User: The target is a rhodanese domain-containing protein from an Alphaproteobacteria bacterium.

Target sequence: MKFIKPKDLTEKSFILDVREEDEHKEESLEYNHILKPLKTLEPEIFIKEHKLSGDETINIICSSGGRASEAAQMFEKHGYDNVAVVIGGMIEADYEGVPIVRN

Starting nanobody, numbered sequentially along the chain: DVQLVESGGGLVQAGGSLGLSCAASGTLYNVLEMGWYRQAPGKQREMVATSIRPDVLDYADSAKGRFTISRDNAKNTVYLQMNSLKPEDTAVYYCNYLDEGENGEFVQYWGQGTQVTVSS

Here is the predicted structure of the unmutated complex.
Amino acid sequence: MKFIKPKDLTEKSFILDVREEDEHKEESLEYNHILKPLKTLEPEIFIKEHKLSGDETINIICSSGGRASEAAQMFEKHGYDNVAVVIGGMIEADYEGVPIVRN
Amino acid sequence: DVQLVESGGGLVQAGGSLGLSCAASGTLYNVLEMGWYRQAPGKQREMVATSIRPDVLDYADSAKGRFTISRDNAKNTVYLQMNSLKPEDTAVYYCNYLDEGENGEFVQYWGQGTQVTVSS
């Protein structure tokens, strides 16, 4: 798996948020992203649903990086290796000034 | 080369406590994250706790309120205090460091693992 600093995310990044719905309701990235809690994530279905060909990097974010690392392993187990874990998750995204919606 | 070595595992009764430690040898440049993962037989390795910075901690739901991660940056050492242990916590526990290396690359290091067994 690869790693990316939050500040290197852009509005064009393909972003998967694996946090729970209640965490996402409190705050989320302004950039387009997909919410799919880790417990419900099925990589094969996700890849097919979003028509991912392997050329698209899936940038995976959670609160701090742990759940994102688990999700990245799940994708790699199913043959999708083009995944990047967002270092430090939403916590570091906020710290680095990545645009965040708060409720 | 960097090597991580866990210690502190063992056999403990349900409701008991264990303290794990992980020490690093070799050259580390800028350790961004230190964390603990575990793997029970037949299961995928899962995050238990991570420390992005000494004051920024994250826990799996199964660990919240029972486990405490801490780190000593001067010794490049991470700790996991495990209280109120349950048989479900039985697993091999691994430490993991994320280092920003000499050339700016991100490198993960894993320890060899330490067995924790919780008997009923």

Reply: The structures and every gain or loss in binding are computed predictions, unconfirmed by measurement.

User: Does L98I with E100Y cost the nanobody anything in binding?

Reply: Yes, predicted binding drops. In the starting design, our baseline, CDR3's L98 rests on target F3 and I87, while E100 forms a salt bridge with target K5. The mutant has no reliable pose. Losing the charge pair or reshaping the hydrophobic contact could be responsible.

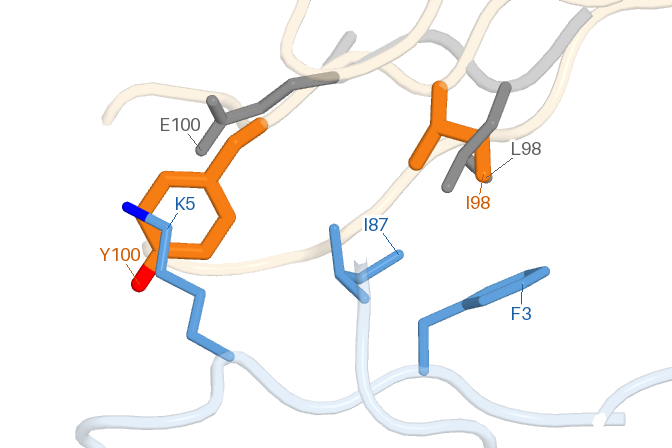
L98I and E100Y, with old side chains gray, new ones orange, and target F3, K5 and I87 blue. Here and below, any dashes link polar atoms that lie close in one sampled model; the discussion ignores those that don't recur across predictions.

User: Is L32D with I52T neutral for binding?

Reply: No, it is predicted to be very detrimental. CDR1's L32 lies against target I87, and CDR2's I52 against target S64, G88 and I91. Polar replacements probably suit this largely hydrophobic patch poorly, and no convincing bound arrangement emerges.

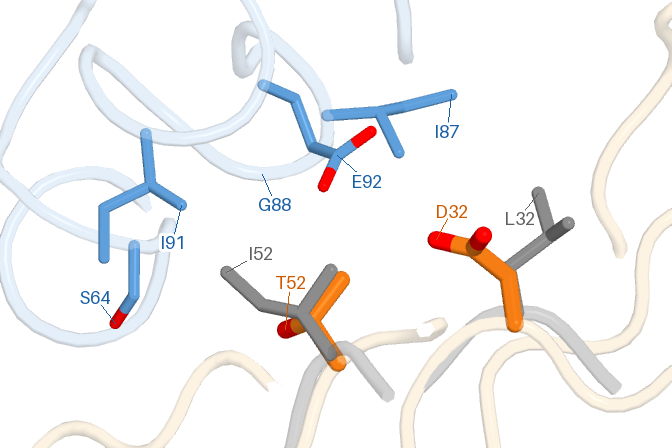
I52T and L32D laid onto the earlier design's pose, with target S64, I87, G88, I91 and E92.

User: Does the mutant with L32T and L98Y hold onto the target as well as before?

Reply: No, it is expected to hold far less well. Both original leucines touch target I87, and L98 also meets target F3. The mutant cannot be placed with confidence, and neither change can be blamed separately.

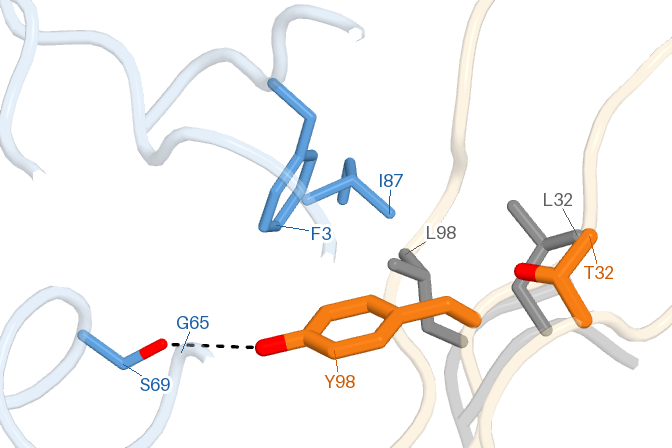
L98Y and L32T with target F3, G65, S69 and I87.

User: Does the mutant with V56G and E100N bind more tightly than the baseline?

Reply: No, much less tightly in the prediction. CDR2's V56 contacts target I91, and binder E100 pairs with target K5. Glycine may loosen the loop and asparagine lacks the charge, but the mutant's contacts are uncertain.

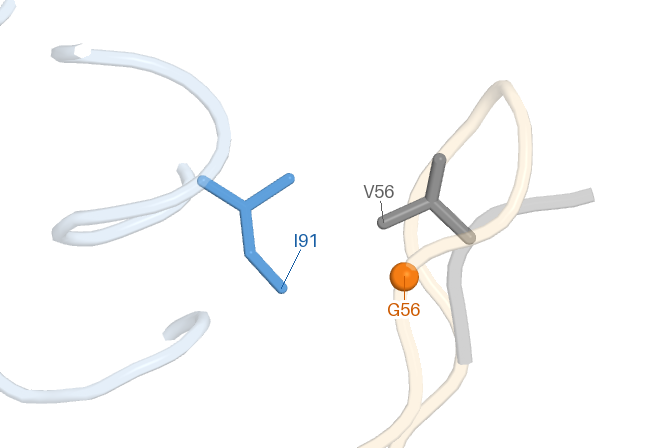
V56G beside target I91.

User: Imagine a version differing from the baseline only by V56A. How does its affinity compare?

Reply: Its predicted affinity is higher, and it becomes the baseline. Alanine only grazes target I91, where valine sits snugly. Binder E33 also loses its hydrogen bond to the target G88 backbone, and binder I52 leaves target S64. These lost contacts do not explain the gain.

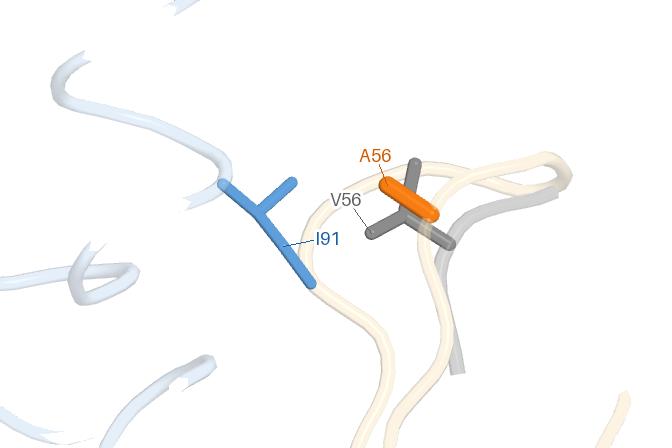
V56A beside target I91.

User: Is E33Y with D58S an upgrade for binding?

Reply: No, it is a predicted sideways move, so the baseline stays. CDR1's E33 skims target S64 and G65, and tyrosine instead skims F3 and S69. In CDR2, S58 keeps D58's hydrogen bond to target S64 but not its packing. Binder I52 gains contact with target S64 and I91, perhaps compensating.

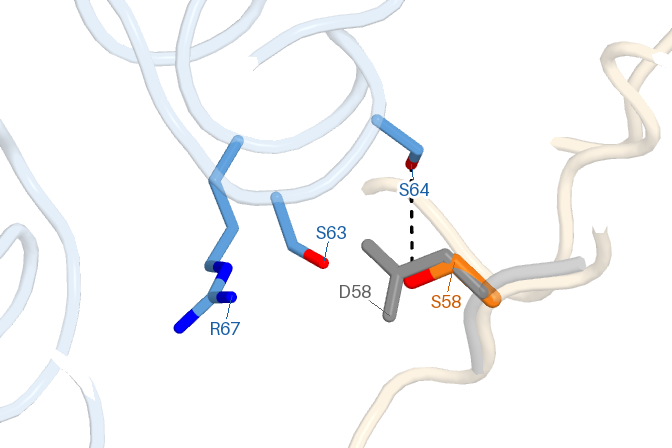
D58S with target S63, S64 and R67.

User: Does Q108F cost us anything in binding?

Reply: Yes, a great deal of predicted binding is lost. CDR3's Q108 leans on target F3. Although two aromatic rings can stack, this mutant finds no dependable pose, so the bulkier, stiffer side chain may not fit.

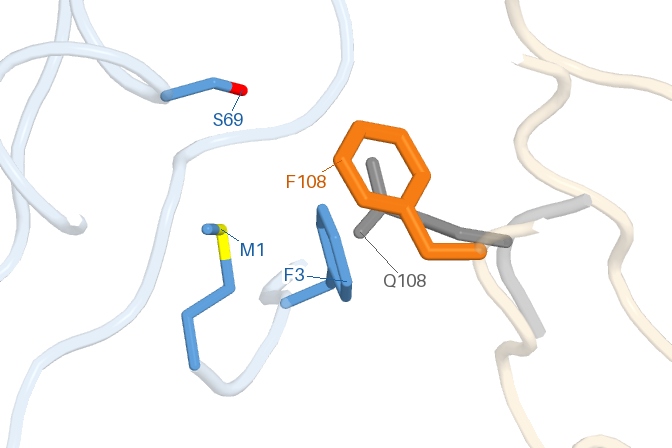
Q108F with target M1, F3 and S69.

User: Is L32N with D58S neutral as far as binding goes?

Reply: No, the computed effect is detrimental. Position 32 gives up target I87 and just brushes K5, while S58 retains the hydrogen bond to target S64. The binder shifts, separating its M47 from target G66 and E70 and breaking its T50 hydrogen bond to target S64. Losing leucine is the likelier cause, since D58S also appears in a neutral pair.

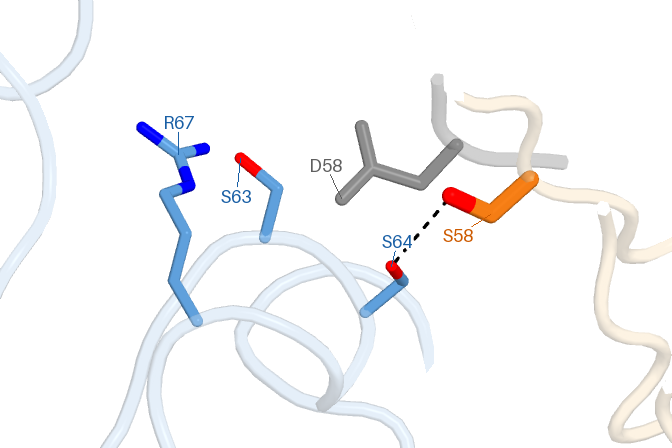
D58S with target S63, S64 and R67.

User: Does the I52L mutant hold on as well as the baseline?

Reply: No, it is modelled as holding less well. I52 sits on target G88, whereas leucine meets I87 and E92, and binder T50 loses its hydrogen bond to target S64. Branching farther from the backbone may suit this spot poorly.

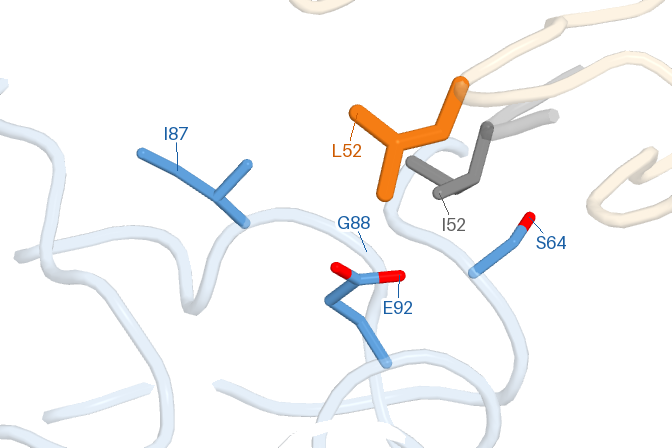
I52L with target S64, I87, G88 and E92.

User: Does L98Y alone make binding tighter?

Reply: No, predicted binding is far weaker. L98 nestles against target F3 and I87, but with tyrosine no trustworthy pose appears. The larger ring and its hydroxyl are probably hard to accommodate there.

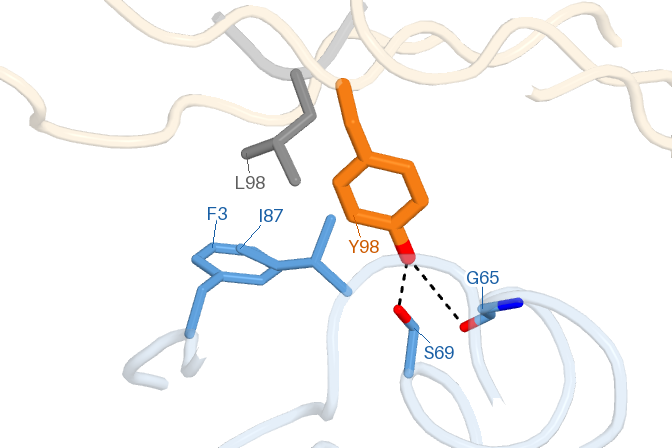
L98Y with target F3, G65, S69 and I87.

User: Suppose only E33L is changed. How does affinity compare?

Reply: Computed affinity is higher, so E33L joins V56A in the baseline. Glutamate hardly reaches target S64 and G65, whereas leucine settles on target I87. Binder I52 gains target S64 and I91, and binder T50 trades its S64 hydrogen bond for packing. Replacing an unpaired charge beside a hydrophobic surface plausibly helps.

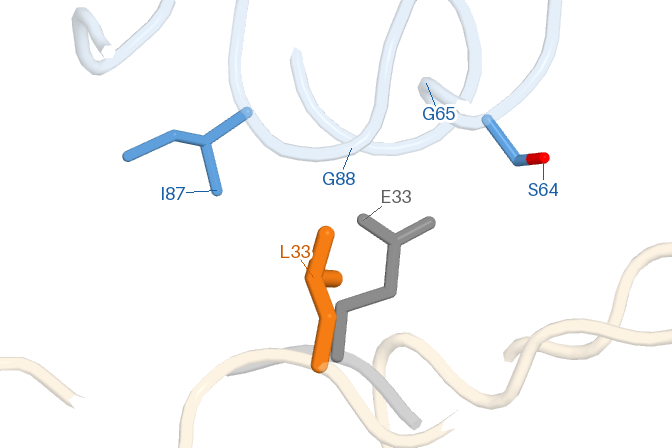
E33L with target S64, G65, I87 and G88.

User: Is L32K an upgrade over the baseline?

Reply: No, it is a predicted downgrade. Lysine abandons leucine's contact with target I87 and only brushes target E92, forming no salt bridge. Binder L33 loses I87 too. Despite binder M47 gaining packing against target E70, uncovering I87 appears costly.

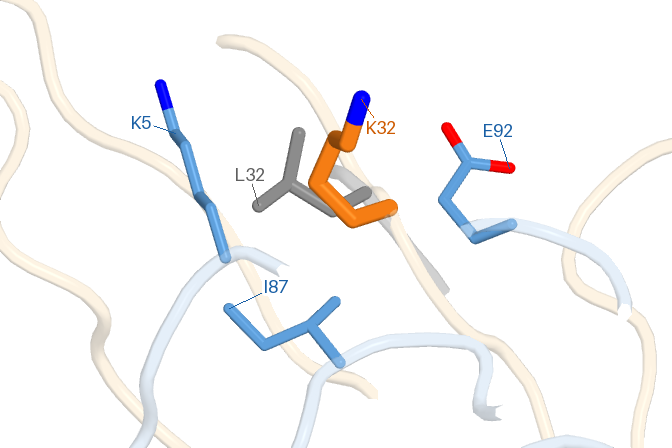
L32K with target K5, I87 and E92.

User: Does R53I cost us any binding?

Reply: Yes, the predicted loss is large. CDR2's R53 makes a salt bridge with target E92 and lies against target Y95. Isoleucine has neither the charge nor the reach, which may be why the mutant has no well-defined pose.

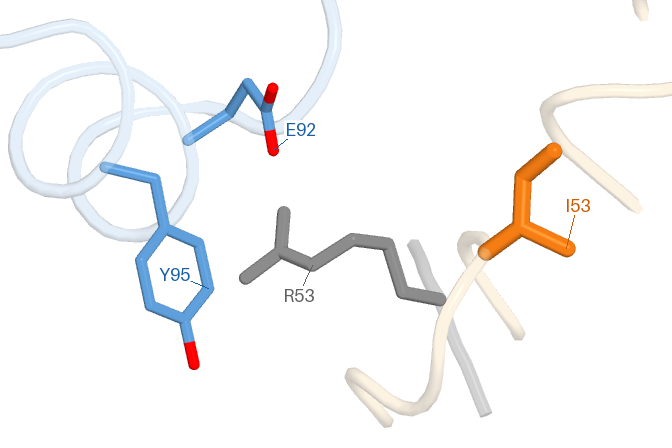
R53I with target E92 and Y95.

User: Is R53Y a neutral change?

Reply: No, it is strongly detrimental to modelled binding. Tyrosine makes only glancing contact with target E92 and does not inherit arginine's packing against Y95. A ring seems no substitute for a long, charged side chain.

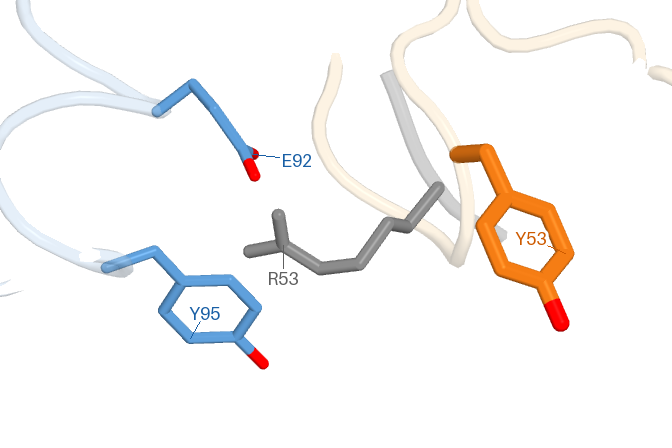
R53Y with target E92 and Y95.

User: Does the R53S mutant hold on as well as before?

Reply: No, it is expected to hold less well. Serine loses target E92 and Y95 and finds no lasting partner, though binder T50 regains its hydrogen bond to target S64. The penalty is milder than with isoleucine or tyrosine, perhaps because a small polar group is easier to accommodate.

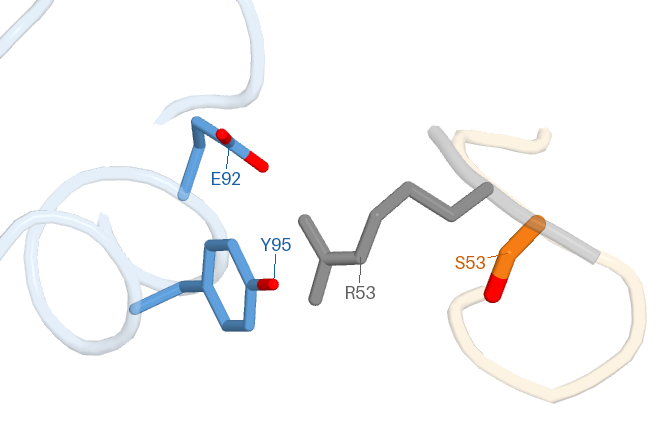
R53S with target E92 and Y95.

User: Does the mutant with I52L and F106S bind more tightly than the baseline?

Reply: No, it is predicted to bind far less tightly. CDR3's F106 spans target F3, K5 and I87, while serine reaches only F3. L52 keeps target G88 and E92 but drops S64 and I91, and binder L33 loses target I87. Thinner packing at both changed sites probably contributes.

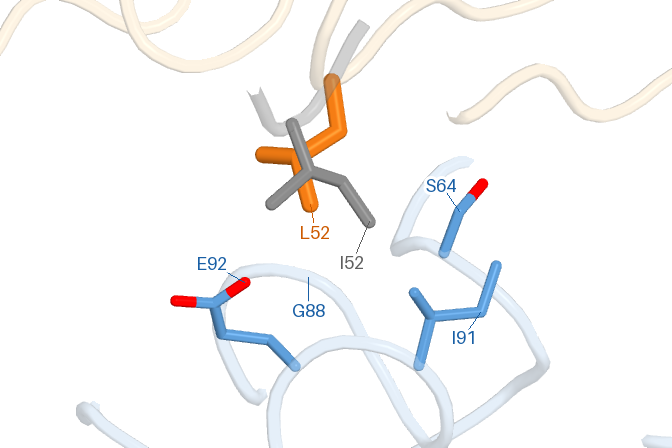
I52L with target S64, G88, I91 and E92.

User: Imagine the baseline with just L33T and I52V. How does its affinity compare?

Reply: Predicted affinity is higher, and both changes enter the baseline. V52 keeps isoleucine's contacts with target S64, G88, I91 and E92. T33 only skims target I87 and G88, where leucine rests on I87. The smaller side chains may fit more comfortably, but the contacts show no clear reason, and neither change earns separate credit.

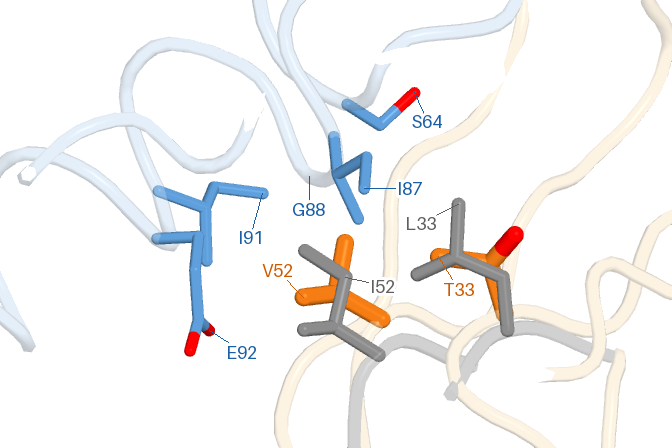
I52V and L33T with target S64, I87, G88, I91 and E92.

User: Is R53S with F106H an upgrade for binding?

Reply: No, it is a steep predicted downgrade. S53 loses arginine's contacts with target E92 and Y95, and H106 keeps target F3 and I87 but loses K5. Binder V52 also parts from target E92. R53S is unfavorable alone, and histidine may add to the cost.

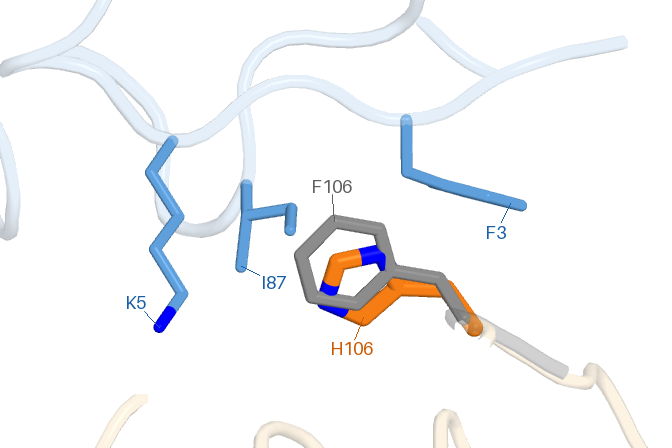
F106H with target F3, K5 and I87.

User: Does D58Q cost us anything in binding?

Reply: Yes, computed binding falls sharply. D58 both touches and hydrogen-bonds to target S64. Glutamine lies against target S63 and S64 without that bond, suggesting that its extra length misplaces the polar group.

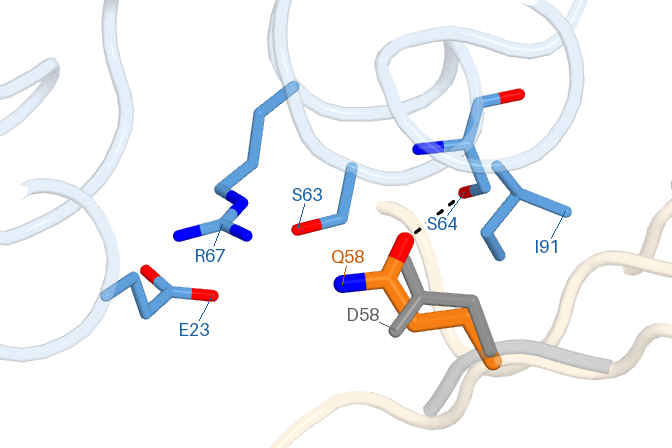
D58Q with target E23, S63, S64, R67 and I91.

User: Which design comes out best overall?

Reply: The one carrying E33T, I52V and V56A relative to the start, which is predicted to bind far better than the original.

Its sequence: DVQLVESGGGLVQAGGSLGLSCAASGTLYNVLTMGWYRQAPGKQREMVATSVRPDALDYADSAKGRFTISRDNAKNTVYLQMNSLKPEDTAVYYCNYLDEGENGEFVQYWGQGTQVTVSS

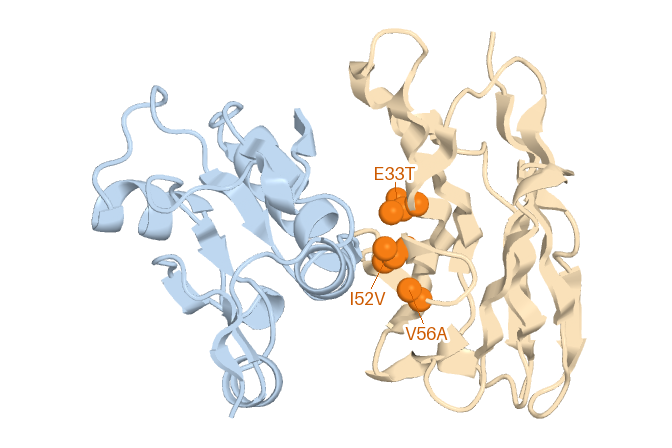
The whole final complex, target pale blue and binder pale orange, with side chains that differ from the start as orange spheres.

User: What does this target want from a binder?

Reply: The predictions favor hydrophobic cover over target I87 and F3: binder L32 on I87, and L98 and F106 on both, with Q108 alongside F3. They also favor binder R53 pairing with target E92 and resting on Y95, and a short hydrogen-bonding side chain at binder 58 for target S64. The best design keeps binder E100's salt bridge to target K5 and framework M47's contacts with target G66 and E70, though neither is tested alone.

Compact side chains are favored nearby: alanine at binder 56, and valine at 52 together with threonine at 33. The predictions argue against polar or charged residues at 32, aromatic rings at 98 or 108, leucine at 52, glutamine at 58 and giving up R53. Replacing F106 also looks unfavorable, although that evidence comes only from paired changes.